Designing a helical minibinder against a Sphingomonadaceae response regulator

This site asks a binder to cover a modest nonpolar patch while accommodating the charges around it. On the target, a helix presents A7, T8, A11, V12 and I16 alongside the polar E14, Q15 and E18. A neighboring loop places I104, I105 and A106 just after H102 and R103, with K109 in the helix that follows. The protein is a response regulator from the Sphingomonadaceae, and the sequence may represent only one domain of it.

Target sequence: MIIEDSATVRAVIEQIVEQEPHASVVGVAESAESARVLLDTTKPNIITLDLHMPGIGGMAFLSELHGMRRAPVVVVSSATTAGSTDAEEVVKRGAADWFDKHRIIAEAKQFRALLRRTIDKREKALLKGAYI

Starting binder, 82 residues: SPGMTAEEQVRDALRQFIKAVRDLTALLLSAPAFQVGKVKLSEEGRREVRRQLREQLSLFFILLGRLYRSFRRQVERAIRNA

Co-folded model of the target and the binder:
């Protein structure tokens, strides 16, 4: 599931995911309100979240998604860079990982690998009963 | 808005497409390969920059095609419903 208000960033993420043989985009939300509706009607294995959406603060919505425990959340934002305060804060708020959206074209392979590792880690945790 | 004319829908679709192309261009220009031109490069570094530029430009045109097809479908729908 992609939570992003930019048509360009959505198109980039969709293209990268569709290059994966067994992956598909099951939902696209342009706001927190539409994301909540889609979470009830789709069963995503992973969520990508942009912190810079209109309306609700992205950090607050990240905490909400983490509390739902529906799927791991990867933050894709211009505010998240290695060693940044925002990168540390998103992990503290329960993000599974983060990726700098300025690098998403140049590092598309690394982004796909990140999404795959995040899904695999979640699946292994569920099989071991780590979420009781 | 309820009752948007086909002309208004086409104008809106064109504005969205132009914005999306500008956003895609900005995203490409912020990529590390376009930032490397500010430093001296080794032969190995130059080869890596050329490889990254080729890959990024290929992906750019693929994404431009996707945005164009979305725009074209919106225009065709607006005309069909007019």
């Amino acid at each position: 599931m992609i939570i992003e208000d930019s048509a360009t960033v959505r198109a980039v993420i969709e293209q990268i995911v569709e290059q994966e043989p067994h992956a598909s985009v099951v939902g696209v939300a342009e706001s927190a309100e539409s994301a909540r509706v889609l979470l009830d009607t789709t069963k995503p294995n992973i969520i990508t979240l942009d912190l810079h959406m209109p309306g609700i603060g992205g950090m607050a919505f990240l905490s909400e998604l983490h509390g739902m425990r529906r799927a791991p959340v990867v933050v894709v934002s211009s505010a998240t860079t290695a060693g940044s305060t925002d990168a540390e804060e998103v992990v503290k708020r329960g993000a599974a990982d983060w990726f700098d959206k300025h690098r998403i074209i140049a590092e598309a392979k690394q982004f796909r690998a990140l999404l795959r590792r995040t899904i695999d880690k979640r699946e292994k945790a569920l099989l071991k009963g780590a979420y009781i | 808005s309820p009752g948007m004319t086909a002309e208004e829908q086409v104008r809106d679709a064109l504005r969205q497409f132009i914005k999306a192309v500008r956003d895609l261009t900005a995203l490409l220009l912020s990529a590390p390969a376009f930032q490397v031109g500010k430093v001296k490069l080794s032969e190995e570094g130059r080869r890596e920059v050329r490889r990254q530029l080729r890959e990024q430009l290929s992906l750019f045109f693929i994404l431009l095609g996707r945005l164009y097809r979305s725009f074209r479908r919106q225009v065709e729908r607006a005309i069909r419903n007019a």

All structures and binding outcomes here come from computation, with no experimental measurement behind them. In the starting model, the binder's first helix meets target T8, H102 and I105, while its second lies against A11, V12, Q15, E18 and I105. Each candidate is made from the running best and compared with it. Substitutions always refer to the binder.

Candidate 1. Q56N shortens a second-helix glutamine that only grazes target I105 and A106. The predicted effect is neutral, and the starting design remains the running best. N56 grazes the same pair. Elsewhere, binder S30 gains a hydrogen bond to the target's H102 backbone and binder A31 meets A106, but binder R51 approaches the like charge of target K109. These shifts may offset one another.

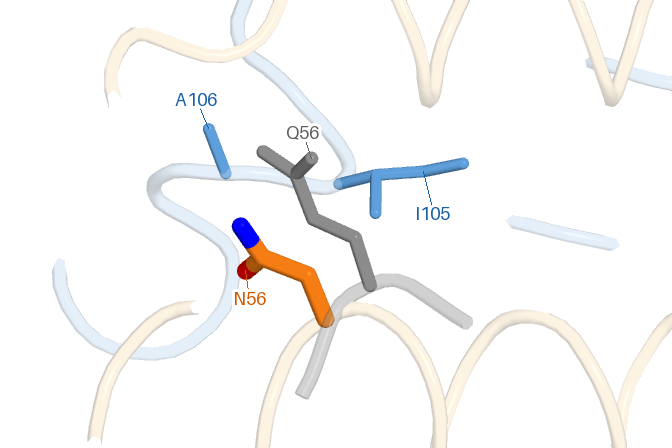
Q56N beside target I105 and A106, with the old side chain in gray, the new one in orange and target residues in blue. In every panel, a dashed line is a polar contact in that particular model; only those that persist from model to model count as bonds in the text.

Candidate 2. L24F, S30H and L59Q come together. In the first helix, L24 rests on target T8 and S30 brushes H102; in the second, L59 lies against I105. The modelled interface deteriorates, and the set is dropped. No reliable bound arrangement emerges. Crowding by the phenylalanine or the loss of a nonpolar contact at 59 could be responsible, but the three effects cannot be separated.

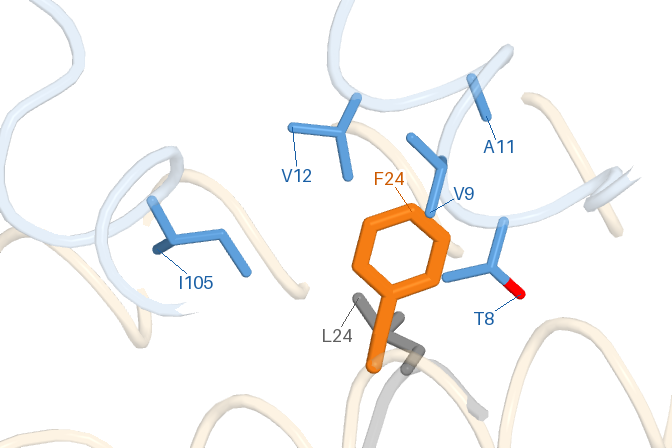
L24F near target T8, V9, A11, V12 and I105, with the variant overlaid on the earlier design's pose.

Candidate 3. L63A trims a second-helix leucine that touches target A11, V12 and Q15. This is a better predicted binder and becomes the running best. A63 keeps A11 and V12 and gives up Q15. Across the interface, binder L27 gains target I104, and binder A31 and P32 settle against A106. A methyl group probably suffices opposite the target helix, and removing the extra bulk may let the binder seat more closely on the loop.

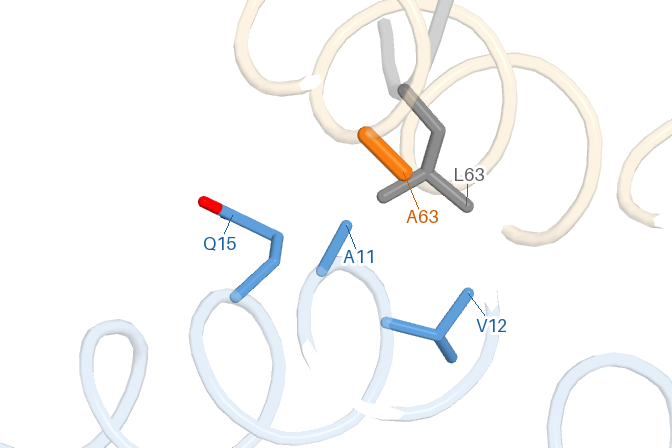
L63A facing target A11, V12 and Q15.

Candidate 4. L28K and P32V alter the first helix, where L28 skims target I105 and P32 contacts A106. The predicted effect is strongly negative, so neither is kept. The model cannot place the binder with confidence. A charged lysine may be costly beside the nonpolar I105, although this pair does not show which substitution is responsible.

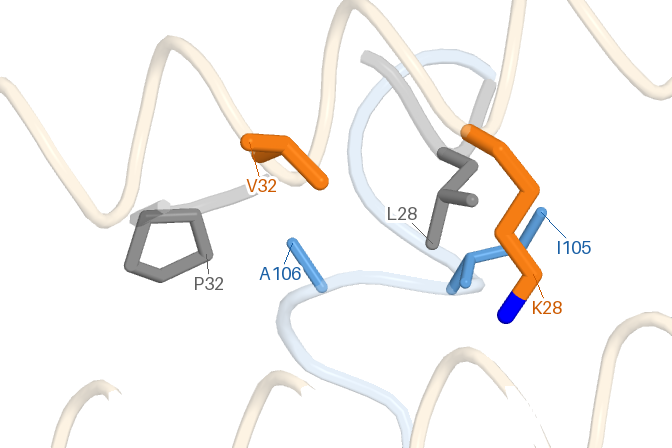
L28K and P32V near target I105 and A106.

Candidate 5. F34S exchanges a first-helix aromatic ring, which has no persistent contact with the target, for a small hydroxyl side chain. The modelled interface deteriorates sharply, and the running best stands. The binder's position becomes uncertain. Direct contacts do not explain this; in this sequence, the ring may help hold the binder's own shape.

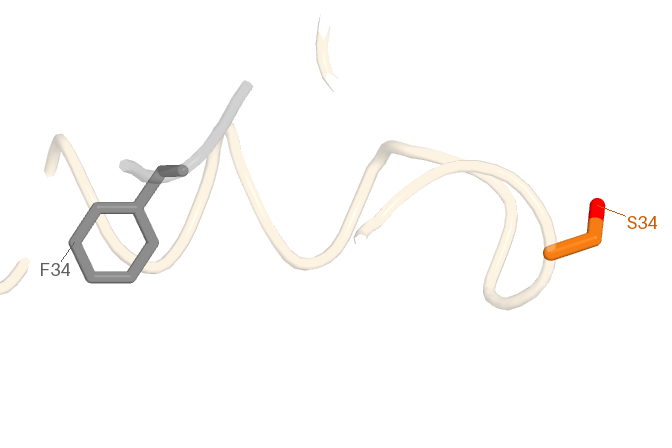
F34S with the variant overlaid on the earlier design's pose, where no target residue is near enough to draw.

Candidate 6. L27F enlarges the first-helix leucine that nestles against target H102, I104 and I105. The substitution is expected to hurt badly and is discarded. No dependable pose remains. Both side chains are hydrophobic, so shape is the likelier problem: a flat, rigid ring may not fit where the branched leucine meets the loop.

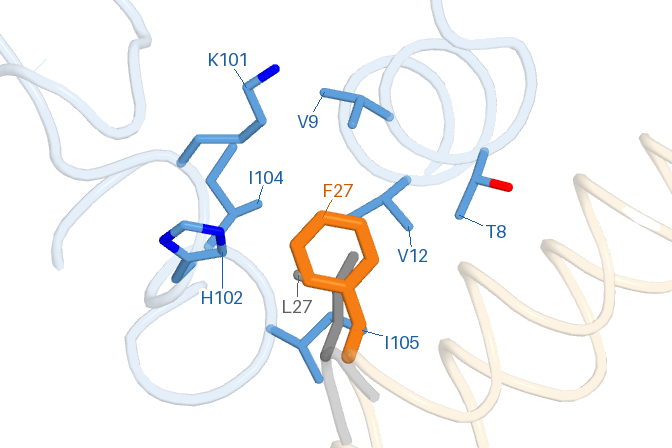
L27F among target T8, V12, H102, I104 and I105.

Candidate 7. L28Q puts a neutral amide in place of the leucine that lightly touches target I105. The result is a much poorer predicted binder, with no trustworthy placement on the target, and L28 stays. Both polar replacements at this position have now accompanied a large loss, this one without any added charge. Leucine's nonpolar character probably matters more than its light contact suggests, perhaps for the binder's own packing.

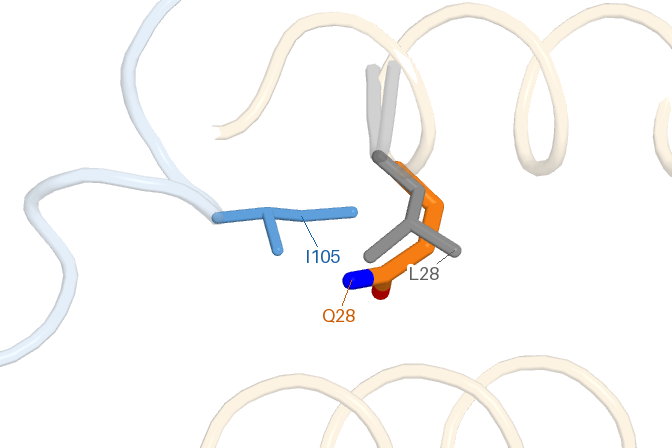
L28Q next to target I105.

Candidate 8. A6P changes an early first-helix residue with no lasting target contact, and I62K replaces a second-helix isoleucine lying against target Q15. The modelled interface improves, and both enter the running best. P6 stays clear of the target, K62 still lies against Q15, and binder P32 loses its contact with A106. Lysine may suit this polar edge by offering a hydrocarbon stem with a water-friendly tip, while proline is often comfortable at the start of a helix. Neither can be credited alone.

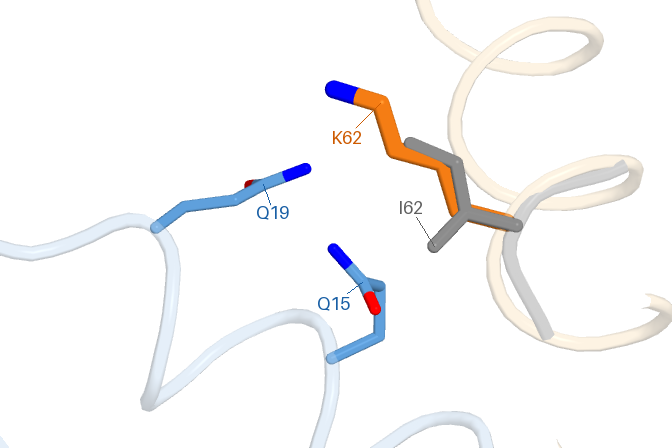
I62K beside target Q15 and Q19.

Candidate 9. D23F replaces a first-helix aspartate that touches target T8. R66E reverses the charge of a second-helix arginine that lies along target A11, E14 and Q15, hydrogen-bonds to Q15 and forms a salt bridge with E18. Together they have a strongly negative predicted effect and are rejected. The complex has no well-defined pose. Setting a carboxylate near E14 and E18 is a plausible cause, though the new ring at 23 may contribute.

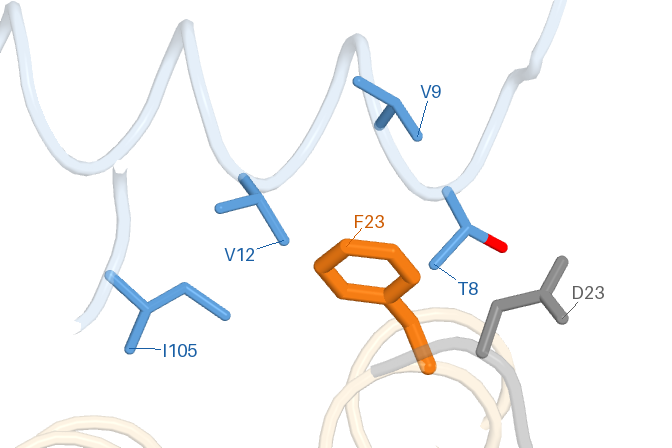
D23F near target T8, V9, V12 and I105.

Candidate 10. P32I replaces a first-helix proline that now only brushes target R103 and A106. The change is expected to help, and it joins the running best. I32 itself makes no consistent target contact. However, binder A31 gains target I105 and binder F34 reaches R103, while binder L28 loses its contact with I105. The benefit seems indirect: removing proline's backbone constraint may reposition its neighbors against the loop.

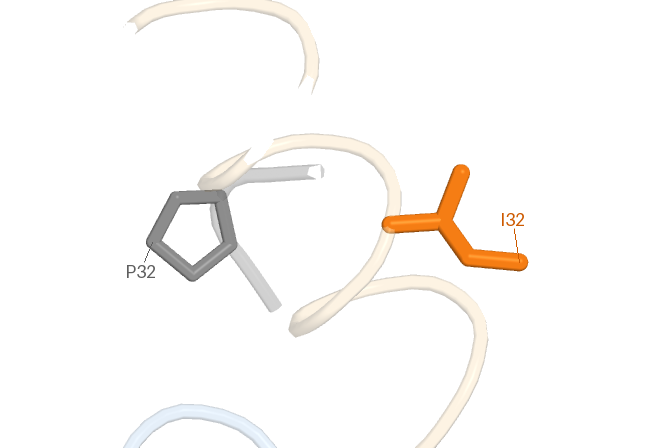
P32I with the old binder overlaid on the new pose, where no target residue is near enough to draw.

Candidate 11. S58D adds a negative charge at a second-helix position with no stable target contact. The modelled interface is essentially unchanged, and the running best keeps S58. The aspartate finds no partner on the target either, which probably explains the lack of effect.

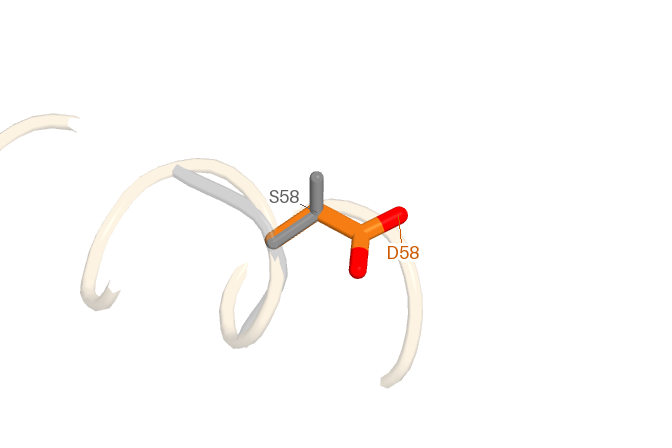
S58D, with no target residue close enough to appear.

Candidate 12. L59F enlarges a second-helix leucine that now spans target V12, Q15, I16 and I105. The predicted effect is large and negative, so leucine is retained. F59 touches the same four residues, but binder E55 loses its salt bridge to target K109, and binder Q56 loses both its contact with I105 and its hydrogen bond to the A106 backbone. The ring probably props this part of the helix away from the target.

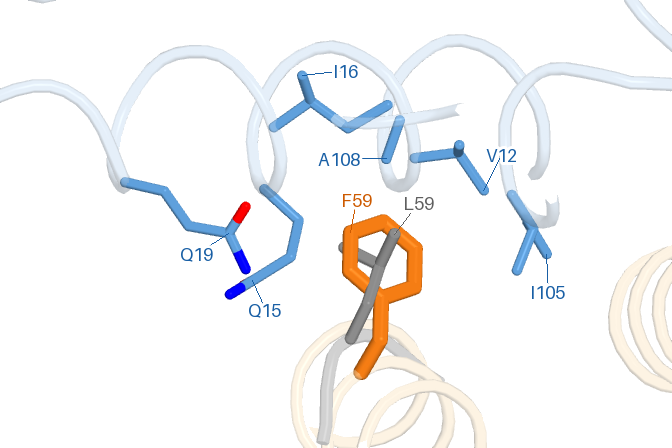
L59F among target V12, Q15, I16 and I105.

Candidate 13. L27W, A31L and Q56F add bulk around the target loop. L27 contacts target H102 and I105, A31 contacts I105 and A106, and Q56 touches I105 while hydrogen-bonding to the A106 backbone. This is a far poorer predicted binder, and none of the three is carried forward. W27 trades H102 for T8, V9 and V12 while keeping I105, L31 keeps only I105, and F56 touches I105 and A106 without the hydrogen bond. Binder F34 also leaves target R103, and binder R51 and E55 both leave K109. The combined bulk likely disturbs the fit against the loop.

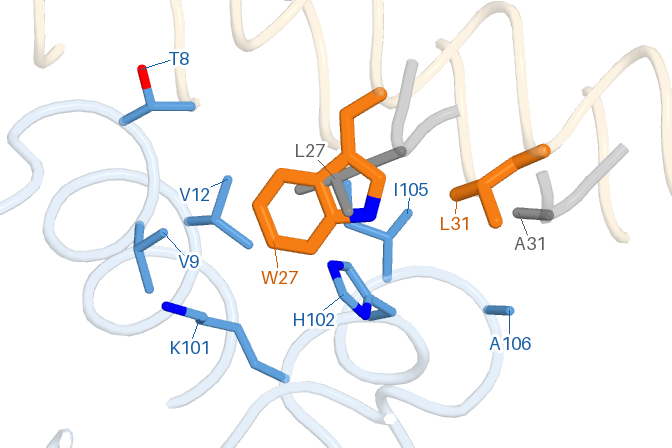
L27W and A31L near target T8, V9, V12, H102, I105 and A106.

Candidate 14. L59Y tries a hydroxyl-bearing ring in place of the leucine that bridges target V12, Q15, I16 and I105. It is expected to hurt, and the running best is unchanged. Y59 keeps Q15 and I16, reaches Q19 and A108, and hydrogen-bonds to Q19 and R112, but it abandons V12 and I105. Binder E55 loses its salt bridge to target K109, and binder R66 no longer packs against Q15. The new hydrogen bonds apparently cannot make up for leaving the nonpolar center.

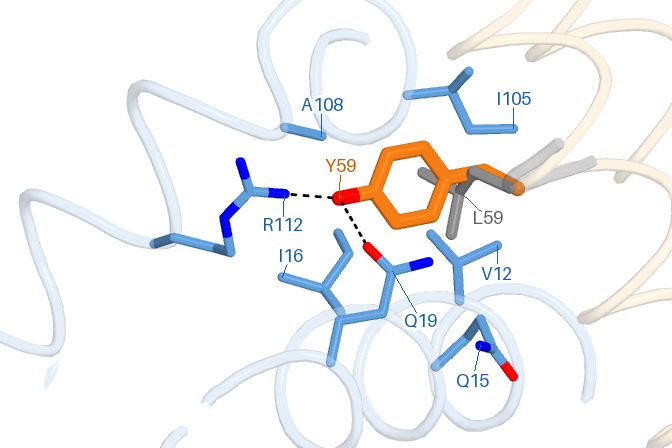
Target V12, Q15, I16, Q19, I105, A108 and R112 around L59Y.

Candidate 15. S30E, F34S and Q35N alter the first helix, where S30 grazes target H102, F34 leans on R103 and Q35 skims A106. The predicted effect is positive, and all three pass into the running best. E30 forms a salt bridge with target R103 and S34 hydrogen-bonds to the same arginine, while N35 has no regular contact. Polar partners plausibly suit R103, though no single substitution is isolated. F34S alone gave a large predicted loss in candidate 5, so its effect seems to depend on context, perhaps on having E30 or I32 nearby.

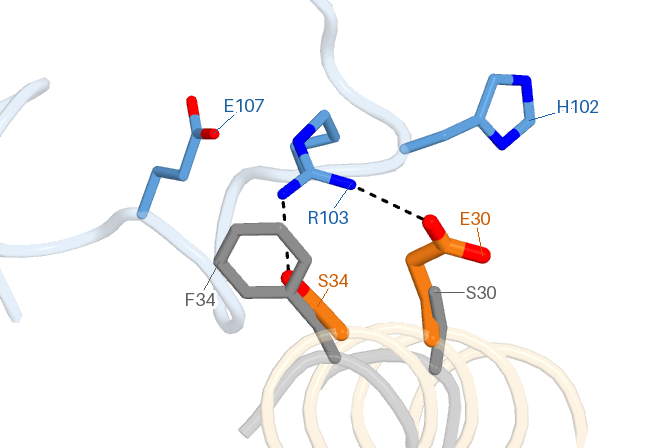
S30E and F34S near target H102, R103 and E107.

Candidate 16. L27M, S34P and E55R are combined. L27 sits against target H102, I104 and I105, S34 hydrogen-bonds to R103, and E55, in the second helix, now only just reaches K109. The modelled interface deteriorates, and the set is not adopted. M27 touches V12 and I105 but leaves H102 and I104, while P34 and R55 hold no target contact. Binder E30 loses its salt bridge, binder L59 loses target V12, and binder R51 moves away from K109. A looser hold on the loop is the likely cost, but it cannot be assigned to one substitution.

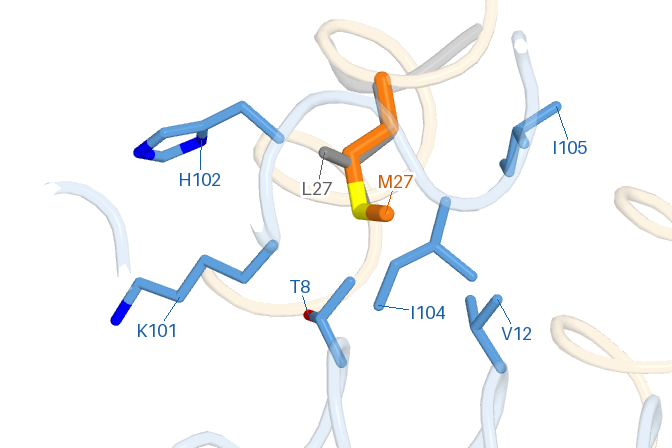
L27M among target T8, V12, H102, I104 and I105.

The best design overall is candidate 15, which carries A6P, S30E, P32I, F34S, Q35N, I62K and L63A. It is a far better predicted binder than the starting design, and its interface is modelled with confidence.

Final sequence: SPGMTPEEQVRDALRQFIKAVRDLTALLLEAIASNVGKVKLSEEGRREVRRQLREQLSLFFKALGRLYRSFRRQVERAIRNA

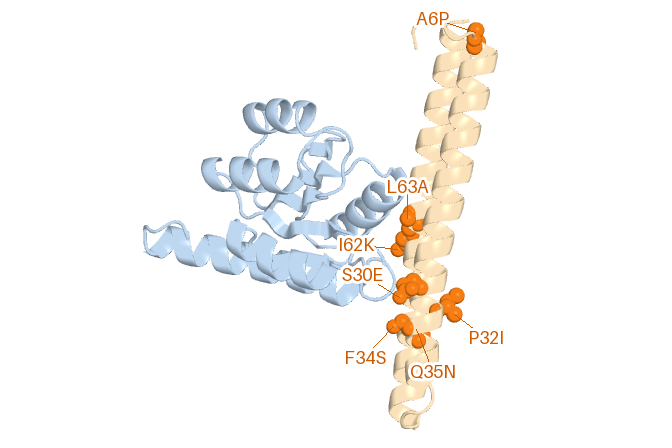
The whole final complex, with the target in pale blue, the binder in pale orange and side chains that differ from the start as orange spheres.

The predictions favor moderately sized aliphatic side chains over this target's nonpolar center. Binder L27 covers target H102, I104 and I105, and binder L59 joins V12, Q15 and I16 to I105; aromatic rings at either position are expected to hurt. Alanine suits position 63, opposite A11 and V12, and the retained A31 lies against I105 and A106. Binder A20, D23 and L24 meet target T8, the first through a backbone hydrogen bond, and binder L67 covers A7 and A11. Position 28 is best kept nonpolar, and isoleucine is preferred to proline at 32, although neither holds a firm target contact in the final model.

Around that center, the favored design supplies matched polar groups: R66 for target Q15 and E18, K62 along Q15, Q56 for the A106 backbone, and E30 with S34 for R103. Support for these comes mostly from modelled contacts and grouped substitutions, and serine at 34 should not be assumed to work without its neighbors. Binder R51 still sits near the like charge of target K109, at an untested cost. The predictions argue against added bulk beside the loop, against giving up contact with V12 and I105 for peripheral hydrogen bonds, and, more tentatively, against an acidic residue facing E14 and E18.